The target is a DUF3024 domain-containing protein from Betaproteobacteria, and the binder is an antibody Fv.

Target sequence: MAFSEFELKRIEHIIGGYCINISPKDQVTWNLLHFDYDVDKQSITLVEVRPDWRDNTITRRSPFVKITYVKSSQIWKMYWLRQNLQWDRYEPCESVESLEEFVRVVSQDEYGCFFG

Starting design: VH: EVQLQESGPSLVKPSQTLSLTCSVTGDSVTNSIWSWIRKFPGNKLEYMGYIVSDEIMNYHPSLKSRISITRDTSKNQYYLQLNSVTTEDTATYYCASFLQDVWGAGTTVTVSS VL: DIVLTQSPATLSVTPGDSVSLSCRASQSVDGDLHWYQQKSHESPRLLIKYASTRESGIPSRFSGSGSGTDFTLSINSVETEDFGMYFCQQSLGRRHTFGGGTKLEIK

Structure prediction before any mutation:
Amino acid sequence: MAFSEFELKRIEHIIGGYCINISPKDQVTWNLLHFDYDVDKQSITLVEVRPDWRDNTITRRSPFVKITYVKSSQIWKMYWLRQNLQWDRYEPCESVESLEEFVRVVSQDEYGCFFG
Amino acid sequence: EVQLQESGPSLVKPSQTLSLTCSVTGDSVTNSIWSWIRKFPGNKLEYMGYIVSDEIMNYHPSLKSRISITRDTSKNQYYLQLNSVTTEDTATYYCASFLQDVWGAGTTVTVSS
Amino acid sequence: DIVLTQSPATLSVTPGDSVSLSCRASQSVDGDLHWYQQKSHESPRLLIKYASTRESGIPSRFSGSGSGTDFTLSINSVETEDFGMYFCQQSLGRRHTFGGGTKLEIK
Repeated sequence: MAFSEFELKRIEHIIGGYCINISPKDQVTWNLLHFDYDVDKQSITLVEVRPDWRDNTITRRSPFVKITYVKSSQIWKMYWLRQNLQWDRYEPCESVESLEEFVRVVSQDEYGCFFG
Repeated sequence: EVQLQESGPSLVKPSQTLSLTCSVTGDSVTNSIWSWIRKFPGNKLEYMGYIVSDEIMNYHPSLKSRISITRDTSKNQYYLQLNSVTTEDTATYYCASFLQDVWGAGTTVTVSS
Repeated sequence: DIVLTQSPATLSVTPGDSVSLSCRASQSVDGDLHWYQQKSHESPRLLIKYASTRESGIPSRFSGSGSGTDFTLSINSVETEDFGMYFCQQSLGRRHTFGGGTKLEIK
């Protein structure tokens, strides 16, 4: 299932707003590294964006954390991307109840999994 | 031309906090991403971390619990703070730009009782 | 962590010799591999960025090649100022790492 238009607007406000807020403010630094998100079905994935080494007009998007909505339990399951490119449940906080809680958990990065 | 210069103590006692300053000239500290790298005795280099913004820093996972990288735009400086040092933290510490095309001169810090 | 293994650990040569230094990654780093030189009592200096792009001001006798896991720094006709340490470094993702280094010394 896909998110509704209302849900997508809410995601852009909270998750998109977070990505803008944590990204560099000046354009030169922003071009070197910034943050964004992707939506696929019921999942929201945060990505780090850098220039592609082959062509500076192309970017590489590197996922590092995602949440997947489980409608039956009205929770978000939280996953992090291991170095071997496998998604594992984020054991310190395996689920969150809201997008705002997700942003708090990612920002705290208590165990250095996302920004470490 | 961008130039970087480290400053701070050359001797720190075990269990204390190591605090280093990098002074940036020729550009604003807000105009790039800045890193700290150290070289151990025996010529081993370790990428310690970098600062993207006042909200986002990336640290080597083994240092996460005791490292802090911050910046001060009014002084055009950024800083390394490493808590609870041991003799294994004895190294030459470098500040450098994100892709390491500009390096400071380095400052040698010895951790000894 | 991505481990970079440099070989040989030490390379003894006479000025004028041509040499190749190896860097092998434990997993693919695509083209996000960089080469540095550090002479005695100096800071490291970037030589080659992104496997094969020579940094501005670096002599043309330095060149880099490779992608994925196997990378080579070549020095054609070593000069006396080239002796010192050479490090590779990968910048794929957020966990940057350095290789253990190769010492280039006079025979």

Numbering is sequential along each chain. The site combines a hydrophobic patch (the target's Ile22, Leu33, Phe35 and Phe115) with a basic region around its Arg50, Arg54 and Arg60. All structures and binding effects here are model predictions, so experiments might show something different.

## Round 1: Tryptophans and a serine

What happens on changing heavy-chain tyrosine 50 and phenylalanine 98 to tryptophan, and light-chain glycine 31 to serine? The calculation disfavors the combination.

Heavy-chain Tyr50 originally packs against the target's Leu33 and hydrogen-bonds to its Arg50, while the other two residues only graze the target. Larger rings may crowd this area, but the variant has no reliable pose to check.

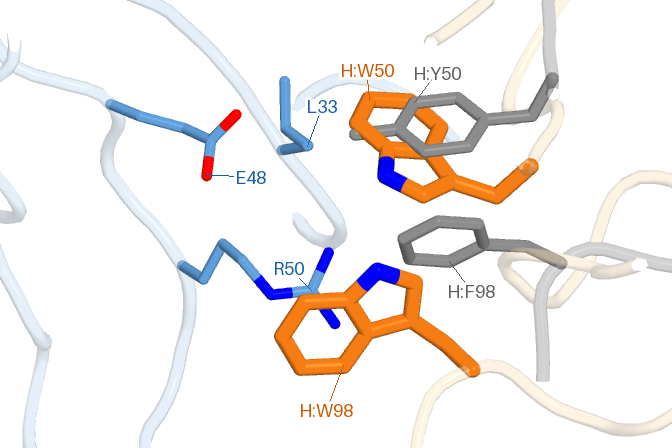
Heavy-chain tyrosine 50 and phenylalanine 98 to tryptophan near the target's Leu33 and Arg50, with old side chains gray, new ones orange and target residues blue. Here and below, any dashes link polar atoms that lie close in one sampled model; the description keeps to bonds found in a majority of the models.

## Round 2: Across the heavy-chain loops

How about heavy-chain isoleucine 33 to valine, tyrosine 59 to aspartate and phenylalanine 98 to histidine? These are strongly disfavored.

In the starting design, heavy-chain Ile33 rests on the target's Thr29 and Leu33, and heavy-chain Tyr59 pairs backbones with the target's Phe115. Reduced hydrophobic surface could matter, though the new pose is too uncertain to tell.

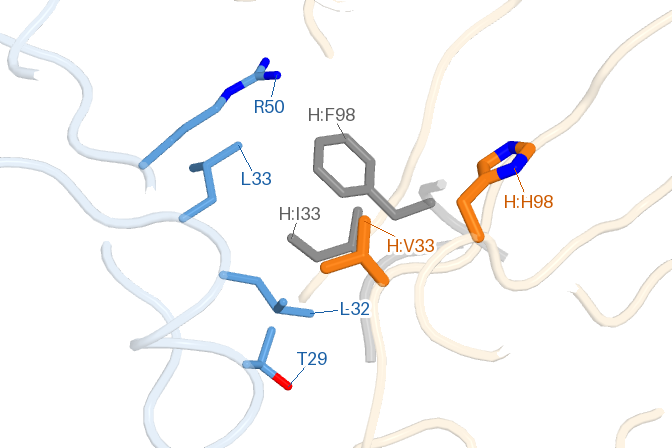
Heavy-chain isoleucine 33 to valine and phenylalanine 98 to histidine, overlaid on the earlier pose near the target's Thr29, Leu33 and Arg50.

## Round 3: The second heavy-chain loop

Does it help to change heavy-chain valine 52 to glycine, isoleucine 56 to alanine and tyrosine 59 to glutamine? The calculation weighs heavily against it.

Heavy-chain Val52 covers the target's Pro24 and Leu33, and heavy-chain Ile56 covers its Ile22, Phe35 and Phe115. Trimming both plausibly leaves the patch bare, although no dependable pose emerges.

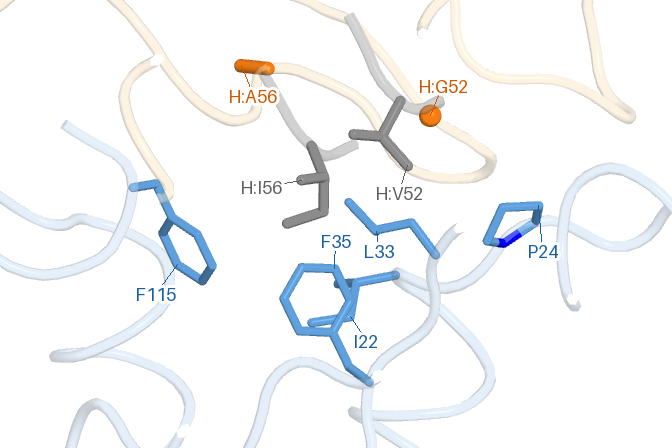
Heavy-chain valine 52 to glycine and isoleucine 56 to alanine beside the target's Pro24, Leu33, Phe35 and Phe115.

## Round 4: Light-chain charges

What of light-chain aspartate 30 to serine, glycine 31 to glutamate and arginine 94 to glutamine? This set is disfavored, so the starting design stays.

Light-chain Asp30 forms a salt bridge with the target's Arg54, and light-chain Arg94 lies against its Glu48, Phe64 and Phe114. Both lose their charge, but without a trustworthy pose the cause remains open.

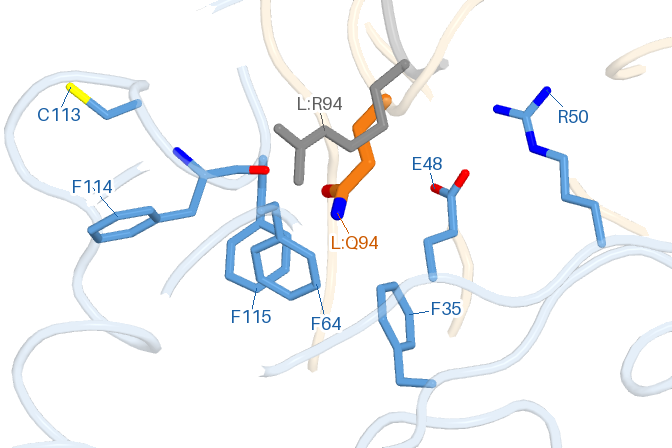
Light-chain arginine 94 to glutamine near the target's Glu48, Phe64 and Phe114.

## Round 5: Leucines and an aspartate

What follows from heavy-chain isoleucine 56 to leucine, with light-chain serine 91 to aspartate and glycine 93 to leucine? The calculation strongly favors the trio, which becomes the best design so far.

Light-chain Asp91 keeps serine's backbone hydrogen bond to the target's Arg50 and adds a salt bridge. Heavy-chain Leu56 covers the same patch as isoleucine. Light-chain Leu93 gives up glycine's backbone bond to the target's Arg50, and heavy-chain Tyr50 loses its hold on that arginine and Leu33. The new charge pair is a plausible source of the gain, but it is not tested alone.

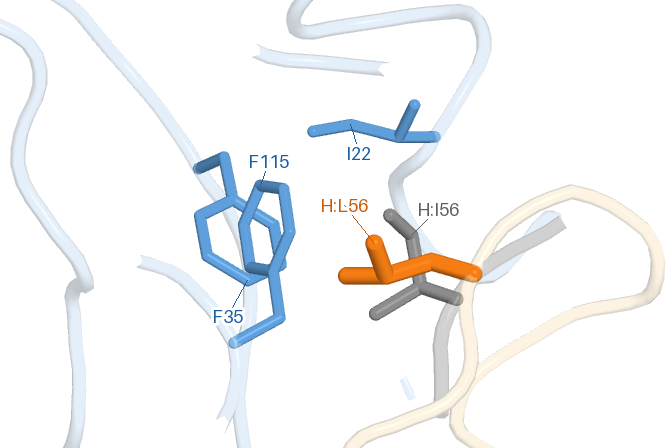
Heavy-chain isoleucine 56 to leucine against the target's Ile22, Phe35 and Phe115.

## Round 6: Light-chain position 94

Can light-chain arginine 94 to leucine suit the nearby aromatic rings? It is sharply disfavored.

The arginine packs against the target's Phe64 and Phe114 and hydrogen-bonds to the backbone of its Cys113 and Phe114. Leucine touches only the target's Glu48. The position appears to need arginine's reach and hydrogen-bond donors.

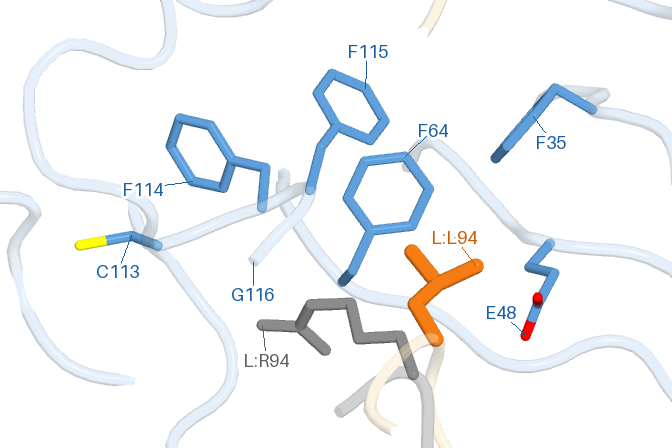
Light-chain arginine 94 to leucine near the target's Glu48, Phe64, Cys113 and Phe114.

## Round 7: Heavy-chain position 55

And heavy-chain glutamate 55 to asparagine? The calculation favors it, and it is carried forward.

Both side chains lie against the target's Asn21 and Ile22, but asparagine adds a hydrogen bond to the Asn21 backbone. Its amide can donate to a carbonyl, as a charged glutamate cannot, which probably explains the gain.

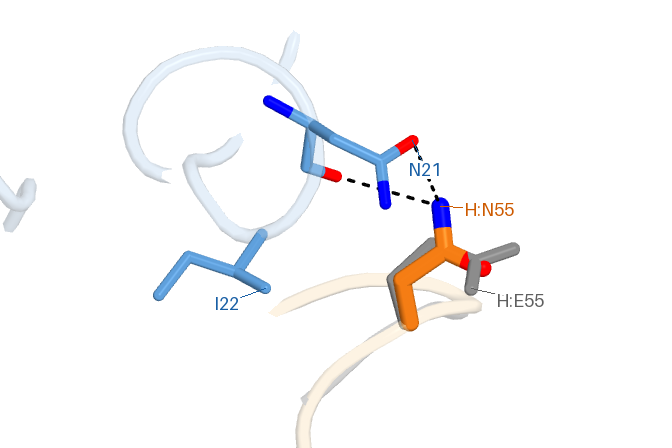
Heavy-chain glutamate 55 to asparagine beside the target's Asn21 and Ile22.

## Round 8: Two branched side chains

How do heavy-chain phenylalanine 98 to valine and light-chain aspartate 91 to isoleucine fare? The pair is disfavored.

Heavy-chain Phe98 now packs against the target's Leu32, Leu33 and Arg50, whereas valine makes no lasting contact. Light-chain Ile91 cannot form the salt bridge to the target's Arg50. Either loss could be responsible.

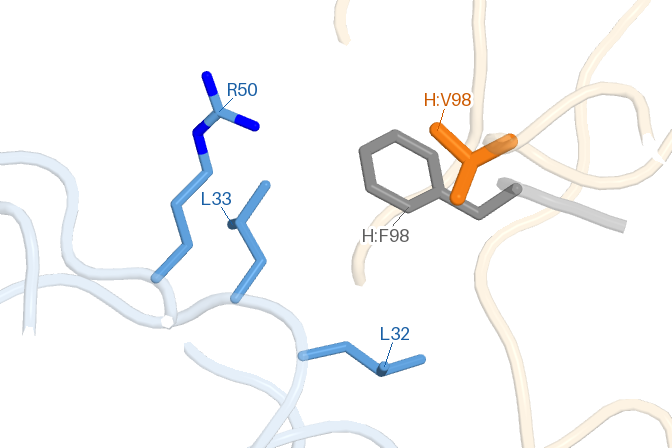
Heavy-chain phenylalanine 98 to valine near the target's Leu32, Leu33 and Arg50.

## Round 9: A longer acid

Does light-chain aspartate 30 to glutamate matter? The calculation is essentially indifferent, and aspartate stays.

Aspartate hydrogen-bonds to the target's Trp53 and pairs with its Arg54, while glutamate merely brushes its Trp53 and Arg60. Those bonds seem dispensable, at least while the negative charge remains.

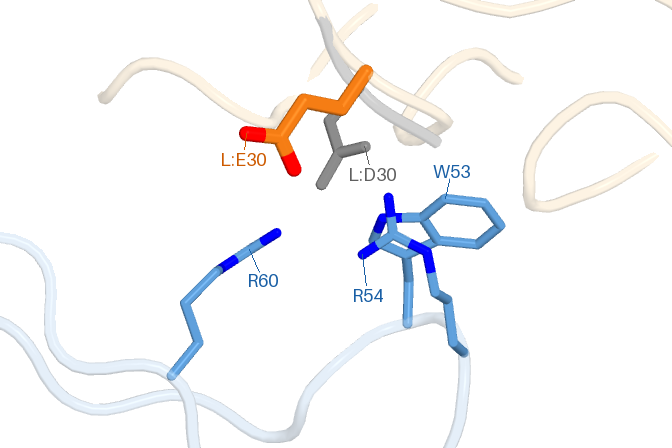
Light-chain aspartate 30 to glutamate near the target's Trp53, Arg54 and Arg60.

## Round 10: Two valines

What if heavy-chain threonine 30 and isoleucine 33 both go to valine? The result is disfavored.

Heavy-chain Val30 gains a backbone bond to the target's Thr29, but heavy-chain Val33 trades packing on the target's Thr29 and Leu33 for its Leu32. Valine 33 also appears in round 2, suggesting, without isolating, a preference for isoleucine.

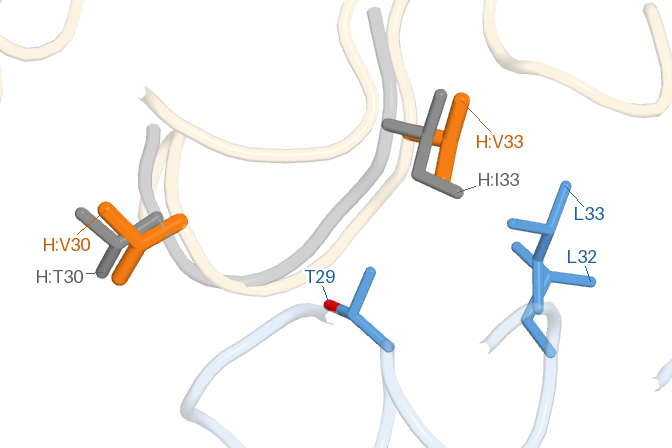
Heavy-chain threonine 30 and isoleucine 33 to valine beside the target's Thr29, Leu32 and Leu33.

## Round 11: An amide and a ring

Where do heavy-chain serine 32 to asparagine and light-chain leucine 92 to phenylalanine lead? They are favored, and both join the best design so far.

Heavy-chain Asn32 retains the backbone bond to the target's Thr29, and light-chain Phe92, like leucine, scarcely reaches its Arg60. Light-chain Leu93 now packs against the target's Gln83, but the mutated residues' own contacts do not explain the gain.

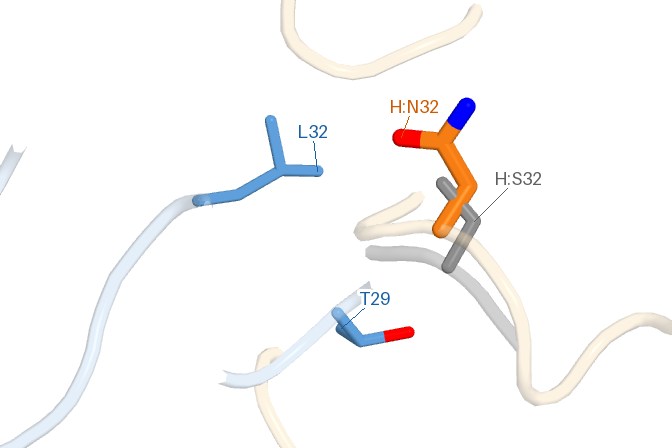
Heavy-chain serine 32 to asparagine near the target's Thr29 and Leu32.

## Round 12: Rings at the patch

Would heavy-chain leucine 56 to phenylalanine and tyrosine 59 to histidine suit the patch? The calculation disfavors them.

Heavy-chain Phe56 touches the same target residues as leucine, but heavy-chain His59 loses the backbone pairing with the target's Phe115. Heavy-chain Ile33 and Asn55 also lose some packing, so the loops may be shifting in ways that new hydrogen bonds elsewhere cannot offset.

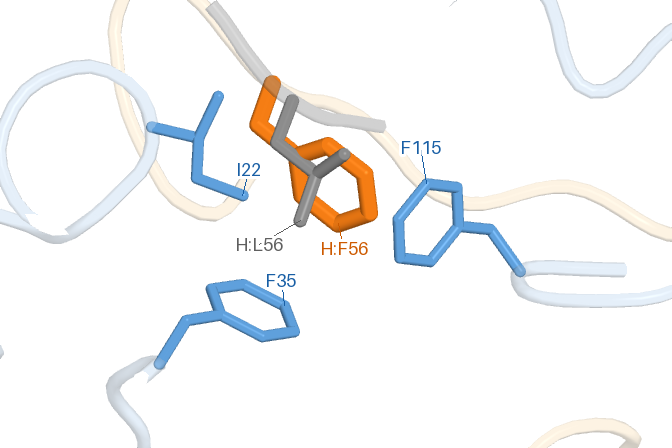
Heavy-chain leucine 56 to phenylalanine against the target's Ile22, Phe35 and Phe115.

## Round 13: Three nonpolar replacements

What comes of heavy-chain asparagine 32 to leucine and tyrosine 50 to phenylalanine, plus light-chain tyrosine 50 to proline? They are disfavored by a wide margin.

Heavy-chain positions 30 and 32 both lose backbone bonds to the target's Thr29, and heavy-chain position 50 loses its already faint contact. Light-chain Pro50 still packs on the target's Trp53, though proline may strain its loop. The blame cannot be divided.

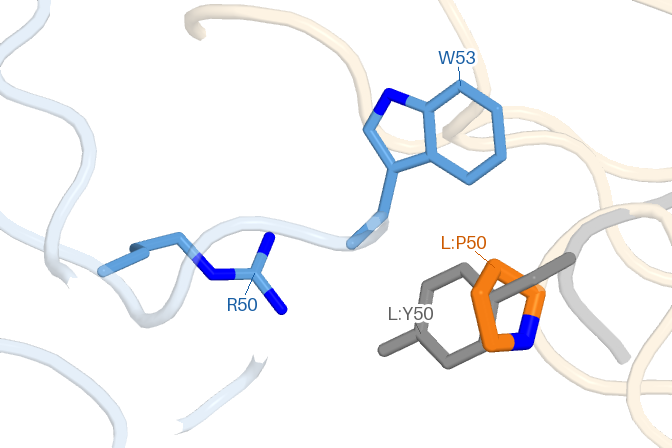
Light-chain tyrosine 50 to proline near the target's Arg50 and Trp53.

## Round 14: Exchanging polar residues

Is anything gained from heavy-chain threonine 30 to asparagine and asparagine 32 to threonine? The exchange is disfavored.

Heavy-chain Thr32 preserves its position's backbone bond to the target's Thr29, but heavy-chain Asn30 does not. Side chains may influence these bonds indirectly, by shaping the loop.

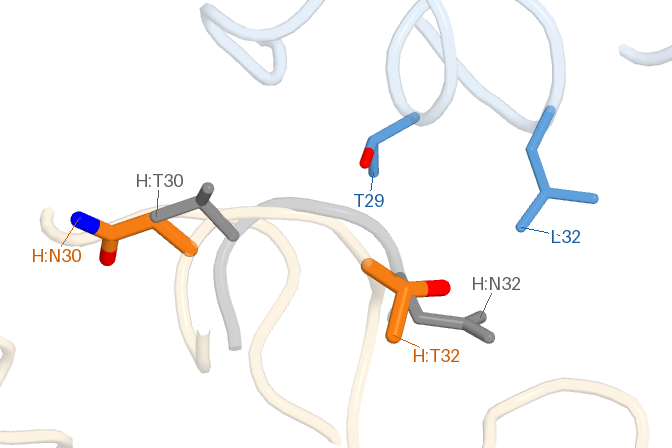
Heavy-chain threonine 30 to asparagine and asparagine 32 to threonine near the target's Thr29 and Leu32.

## Round 15: A glycine and an arginine

How does the design take heavy-chain serine 53 to glycine with light-chain glycine 31 to arginine? The calculation strongly disfavors both together.

Heavy-chain Gly53 loses serine's hydrogen bond to the target's Ile22 backbone, and heavy-chain Asn55 loses its bond to the target's Asn21. Light-chain Arg31 gains packing on the target's Trp53 but brings positive charge toward a basic region. A loosened loop or repulsion could each contribute.

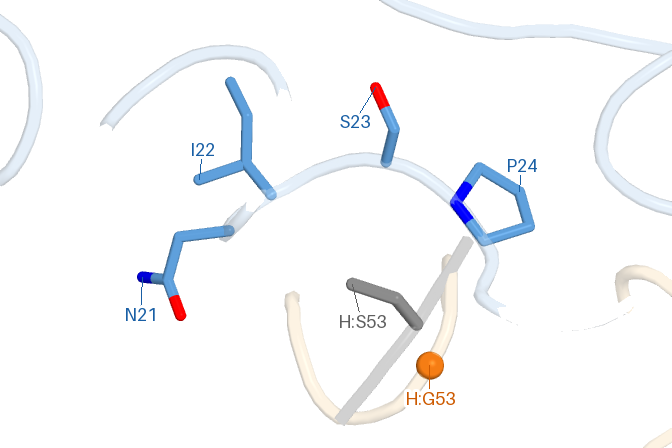
Heavy-chain serine 53 to glycine beside the target's Asn21, Ile22 and Pro24.

## What the target wants

The best design overall comes from round 11 and is strongly favored over the start, with a confidently predicted interface. It carries heavy-chain Asn32, Asn55 and Leu56 and light-chain Asp91, Phe92 and Leu93.

Final design: VH: EVQLQESGPSLVKPSQTLSLTCSVTGDSVTNNIWSWIRKFPGNKLEYMGYIVSDNLMNYHPSLKSRISITRDTSKNQYYLQLNSVTTEDTATYYCASFLQDVWGAGTTVTVSS VL: DIVLTQSPATLSVTPGDSVSLSCRASQSVDGDLHWYQQKSHESPRLLIKYASTRESGIPSRFSGSGSGTDFTLSINSVETEDFGMYFCQQDFLRRHTFGGGTKLEIK

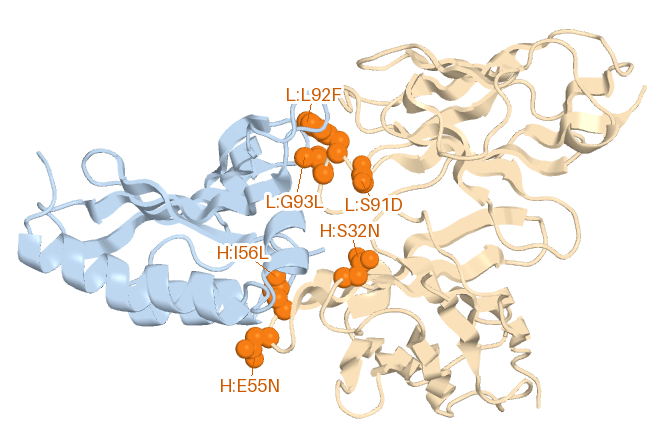
The final complex, with the target pale blue, the binder pale orange and side chains that differ from the start as orange spheres.

The predictions favor hydrophobic cover from heavy-chain Ile33, Val52, Leu56 and Phe98, bordered by small polar residues: heavy-chain Ser53 and Asn55 bonding to the target's backbone, and heavy-chain Thr30 and Asn32 holding its Thr29. They also favor keeping heavy-chain Tyr59, whose backbone pairs with the target's Phe115.

Light-chain acids suit the target's arginines, with Asp91 facing its Arg50, Asp32 facing its Arg60, and either acid tolerated at light-chain position 30. Light-chain position 94 favors a long hydrogen-bond donor, arginine.

The predictions argue against leucine at light-chain position 94 and, less certainly because those mutations come in groups, against shrinking the hydrophobic residues, removing the charge at light-chain position 91, or disturbing the bonds to the target's backbone.